Nanobody substitutions against a Corallococcus STAS domain protein

On this STAS domain-containing protein from Corallococcus, the nanobody covered a helix end, the loop and strand following it, and a neighbouring stretch where a short helix leads into another strand. All structures and outcomes here were computed, and none was measured.

Target: MEPSSATVRTLTPTESELAGAGVPLLLADAQRAFSAGVTTLLLDLRRVSRLDARAADTLVRLARRAPGHVRLVLLSPAPSARFILQALRLKEIFEIHEDAAEVLRAAS

Starting nanobody: QVQLVESGGGLVQPGGSLRLSCAASGSGFSINFMGWYRQAPGEQRESVASMRSLGPPYYADSVKGRFTISRDNAKNTVALQMNSLKPEDTAVYYCHAYIYSGGPYRNYWGQGTQVTVSS

Numbering runs sequentially along each chain, not by an antibody scheme. Each candidate was made from, and compared with, the parent sequence, meaning the best design up to that point.

With S50L and L54I in CDR2, predicted affinity fell sharply. The binder's Ser50 had hydrogen-bonded to the backbone of target Gly68, and its Leu54 had packed against target Ala63, Arg64 and Ile93. Leucine cannot make that hydrogen bond, and isoleucine branches closer to the backbone, but no reliable pose emerged to separate their effects.

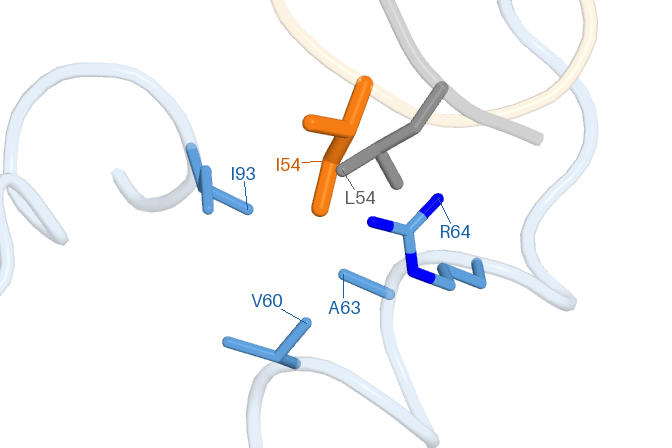
L54I near target Ala63, Arg64 and Ile93, with the old side chain gray, the new one orange and target residues blue. The close-ups each come from a single predicted structure, whose polar contacts are dashed; the description keeps to bonds found in a majority of the models.

Introducing P57S and Y58W in CDR2 with Y105T in CDR3 gave much looser modelled binding. Pro57 had only grazed the target, whereas Tyr58 had rested on target Gly68 and His69, and Tyr105 had reached target Glu95 and the Lys91 backbone. Enlarging one ring and removing the other may both have been costly, though the complex could not be placed with confidence.

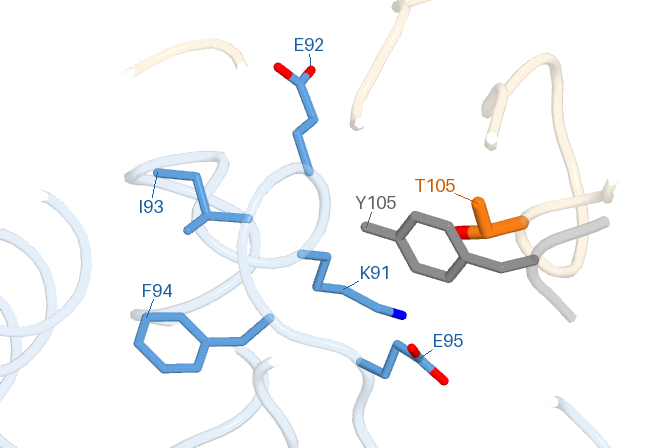
Y105T, laid onto the parent's pose, near target Lys91 and Glu95.

The F33L variant, altered in CDR1, was predicted to bind less strongly than the parent sequence. Phe33 had packed against target Arg71, while leucine merely brushed target Gly68. Despite gains elsewhere, the binder's Ser30 also lost target Glu92. A flat ring probably suited the arginine better than a shorter, branched side chain.

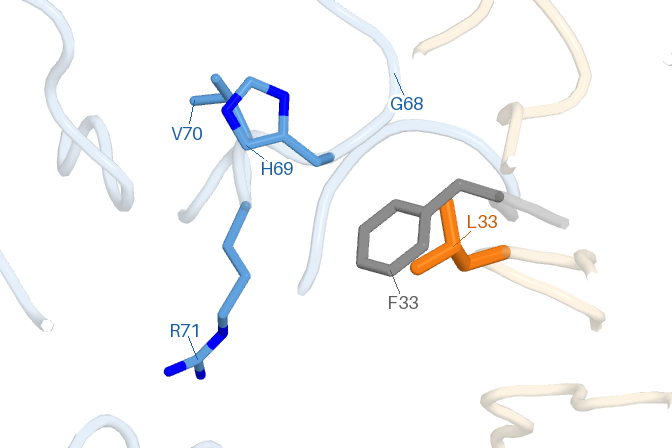
F33L beside target Gly68 and Arg71.

Checked in silico, P56F with Y58F in CDR2 looked like a major downgrade. Pro56 had lain against target Arg65 and Ala66, with a main-chain hydrogen bond to target Gly68. A bulky ring might have crowded this close approach, but with no trustworthy pose, that could not be separated from removing the Tyr58 hydroxyl.

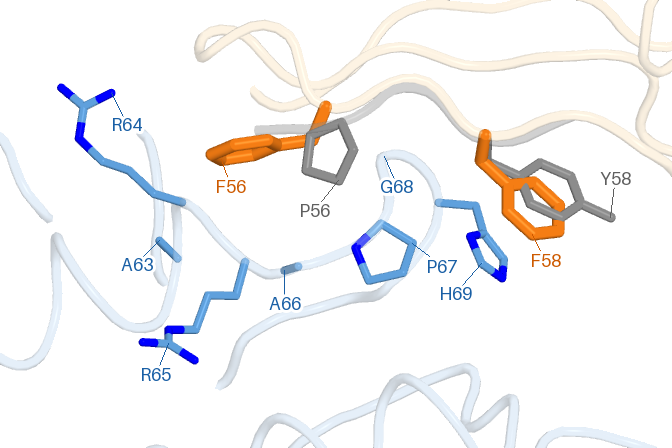
P56F and Y58F, laid onto the parent's pose, along target Arg65 to His69.

Predicted binding went far down with F33L, R52Y and Y105H, one substitution in each CDR. Arg52 had hydrogen-bonded to the backbone of target Pro67 and Val70 and packed on Leu72. Tyrosine could hardly reproduce arginine's spread of donors, but F33L was already unfavorable alone, and the model settled on no dependable pose.

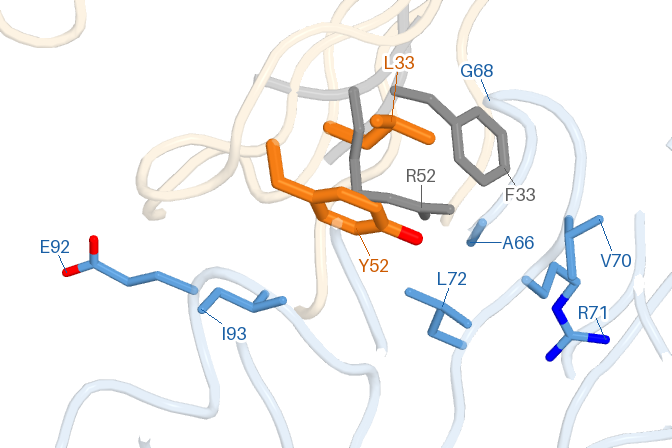
R52Y and F33L near target Val70, Arg71 and Leu72.

With P56L, computed affinity stayed about the same, and the parent sequence was retained. Leucine preserved the packing on target Arg65 and Ala66 and the main-chain bond to Gly68, so proline's ring appeared dispensable. The binder's Arg52 gained target Ile93, while contacts with target Glu92 and Lys91 were lost.

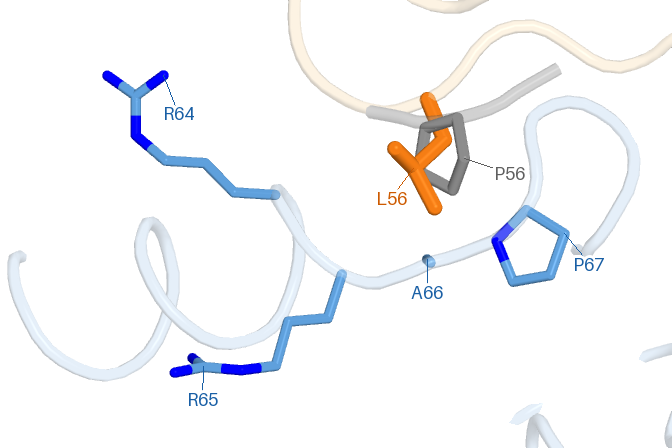
P56L beside target Arg65 and Ala66.

Introducing P56Y gave far looser predicted binding. No credible pose remained to compare with proline's fit against the target helix end. Since leucine had been tolerated, the likely difficulty was a large, rigid aromatic ring.

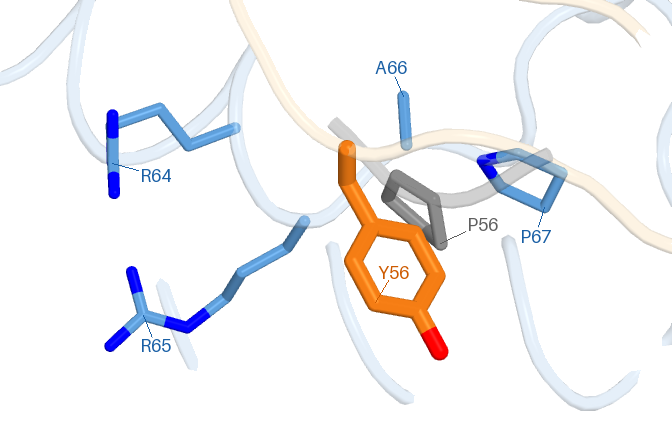
P56Y near target Arg64 to Pro67.

The P56T variant seemed, in the model, to bind less strongly than the parent sequence. Threonine kept the main-chain bond to target Gly68 but lost the packing on Arg65 and Ala66, and new hydrogen bonds elsewhere did not compensate. This position apparently preferred a nonpolar side chain of moderate size.

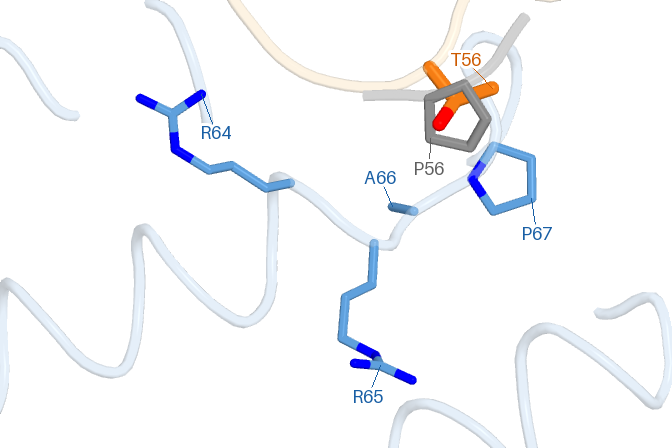
P56T beside target Arg65 and Ala66.

In silico, S53R in CDR2 looked like an upgrade, and it became the parent sequence. Serine had made no consistent contact, whereas arginine reached target Glu92 and formed a salt bridge. That attraction presumably outweighed the nearby positive charge of target Arg89. The binder's Ser50 also gained target His69, and its Tyr98 gained target Arg71.

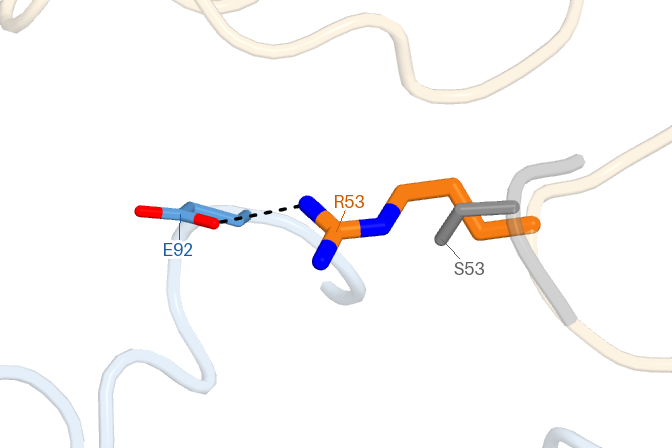
S53R with target Glu92.

Predicted binding went up with N32L in CDR1 and Y98R in CDR3, and both were carried forward. Asn32 had hydrogen-bonded to the backbone of target Glu92 and Ile93; leucine instead packed on Glu95. Tyr98 had hydrogen-bonded to target Arg71 and Glu95. Arginine formed a salt bridge with Glu95, bonded to the target's Ala106 backbone and still packed on Arg71 despite their like charges. Charge pairing was a plausible contributor, but neither substitution was tested alone.

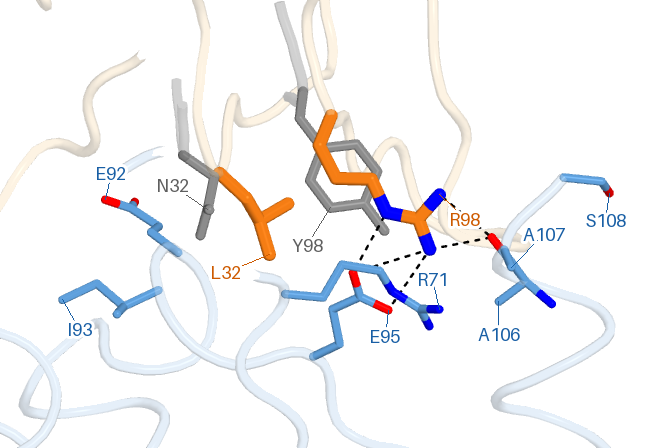
Y98R and N32L among target Arg71, Ile93, Glu95 and Ala106.

With F33N, R52G and Y58V, expected affinity dropped steeply, and no convincing complex was obtained. In the parent, Phe33 had covered target His69 and Arg71, Arg52 had bonded to the backbone of target Ala66, Pro67 and Val70, and Tyr58 had lain along target Pro67 to His69. Shrinking them together probably stripped away much of the grip on this loop.

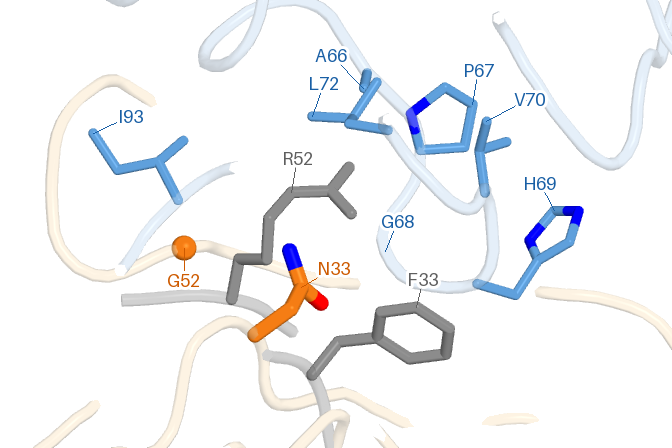
R52G and F33N near target Ala66 to Val70 and Leu72.

Introducing Y105H alone loosened modelled binding. Tyrosine had by now packed on target Glu95 and His97 and bonded to the Ile96 backbone. Histidine kept Glu95 but bonded to the Lys91 backbone instead, and the binder's Arg53 lost its salt bridge. The smaller ring was perhaps too short to hold the same place along the strand.

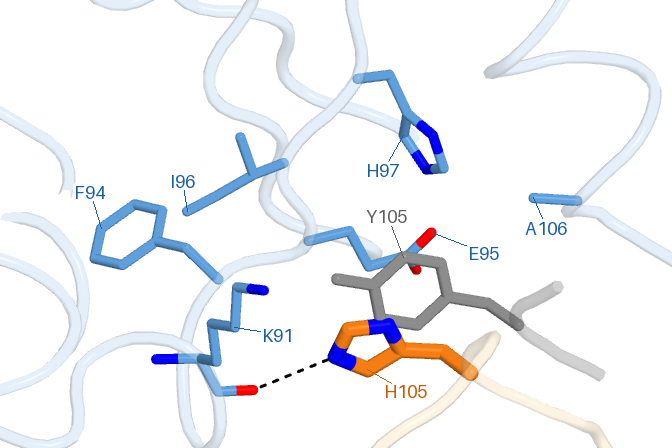
Y105H near target Lys91, Glu95, Ile96 and His97.

The variant with S30T in CDR1 and P57V and Y58F in CDR2 was predicted to bind more strongly, and became the parent sequence. Threonine packed on target Glu92, which serine had only skimmed. Valine, like proline, scarcely met target Gly68, and phenylalanine kept tyrosine's packing on target Pro67 to His69. These modest changes did not single out a cause. They did suggest that the hydroxyl was unnecessary, making P56F the likelier problem in the earlier pair.

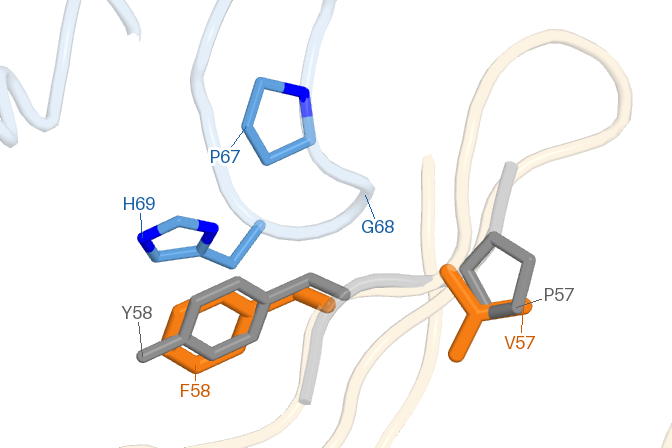
Y58F and P57V beside target Pro67, Gly68 and His69.

Checked computationally, G55R in CDR2 looked like a severe downgrade. Glycine had sat lightly against target Ala63, Arg64 and Ala66. Arginine packed on target Ala66 and Leu72 and bonded to the Val70 backbone, but the binder's Phe33 lost its hold on target Gly68, His69 and Arg71. Accommodating the long side chain probably disturbed the existing fit.

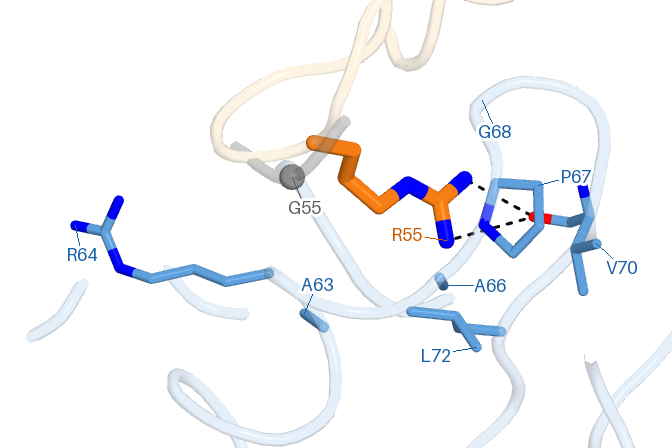
G55R near target Ala66, Val70 and Leu72.

Predicted binding went down heavily with L32G, R98K and Y105K. All of the replaced residues had contacted target Glu95. The lysines offered positive charge, but evidently not enough to make up for the combined loss of leucine's bulk, arginine's branched head and tyrosine's ring. The pose was too uncertain to apportion the damage.

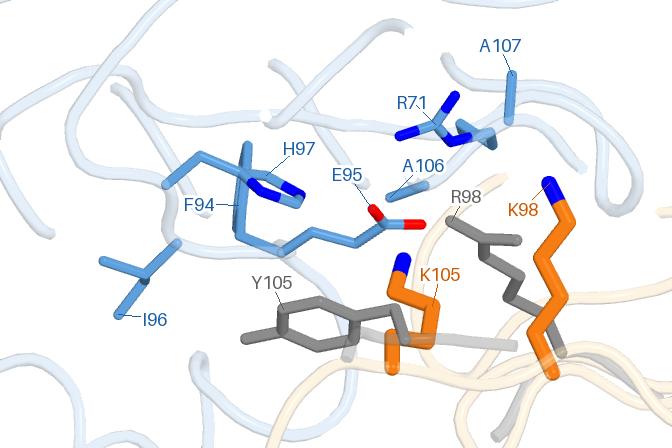
Y105K and R98K, laid onto the parent's pose, near target Arg71, Glu95 and His97.

With L54Q, computed affinity decreased. Leucine had packed on target Ile93, while glutamine instead lay against target Arg64 and hydrogen-bonded to it. The binder's Arg52 also lost its bonds to the backbone of target Ala66 and Pro67. The new polar contact appeared a poor exchange for nonpolar packing.

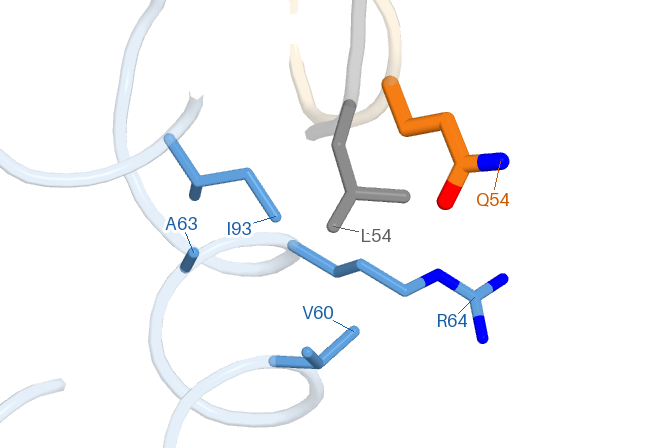
L54Q between target Arg64 and Ile93.

The best design overall carried S30T, N32L, S53R, P57V, Y58F and Y98R. It was predicted to bind far better than the starting nanobody, with a confidently modelled interface.

Final sequence: QVQLVESGGGLVQPGGSLRLSCAASGSGFTILFMGWYRQAPGEQRESVASMRRLGPVFYADSVKGRFTISRDNAKNTVALQMNSLKPEDTAVYYCHARIYSGGPYRNYWGQGTQVTVSS

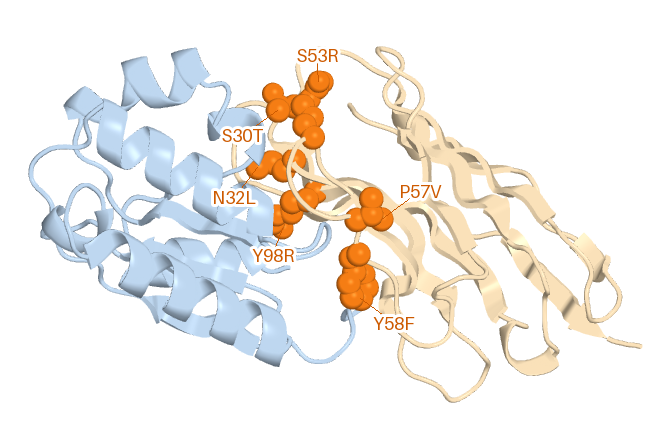
The final complex, with the target pale blue, the binder pale orange and side chains differing from the start as orange spheres.

The predictions favored a binder that gripped the target's Ala66 to Val70 loop through its backbone, using Arg52, Ser50 and the main chain at position 56, with aromatic rings at binder positions 33 and 58 covering the loop and adjacent Arg71. They also favored arginines at binder positions 53 and 98 facing target Glu92 and Glu95, leucines at 32 and 54 against target Ile93, and tyrosine at 105 along target Glu95 to His97. Support for positions 32, 50, 52, 58 and 98 came from contacts and combined substitutions only.

Beside the target helix end, the predictions preferred glycine at binder position 55 and proline or leucine at 56. They argued against a long side chain at 55, an aromatic or small polar one at 56, glutamine at 54, and smaller replacements for the rings at 33 and 105.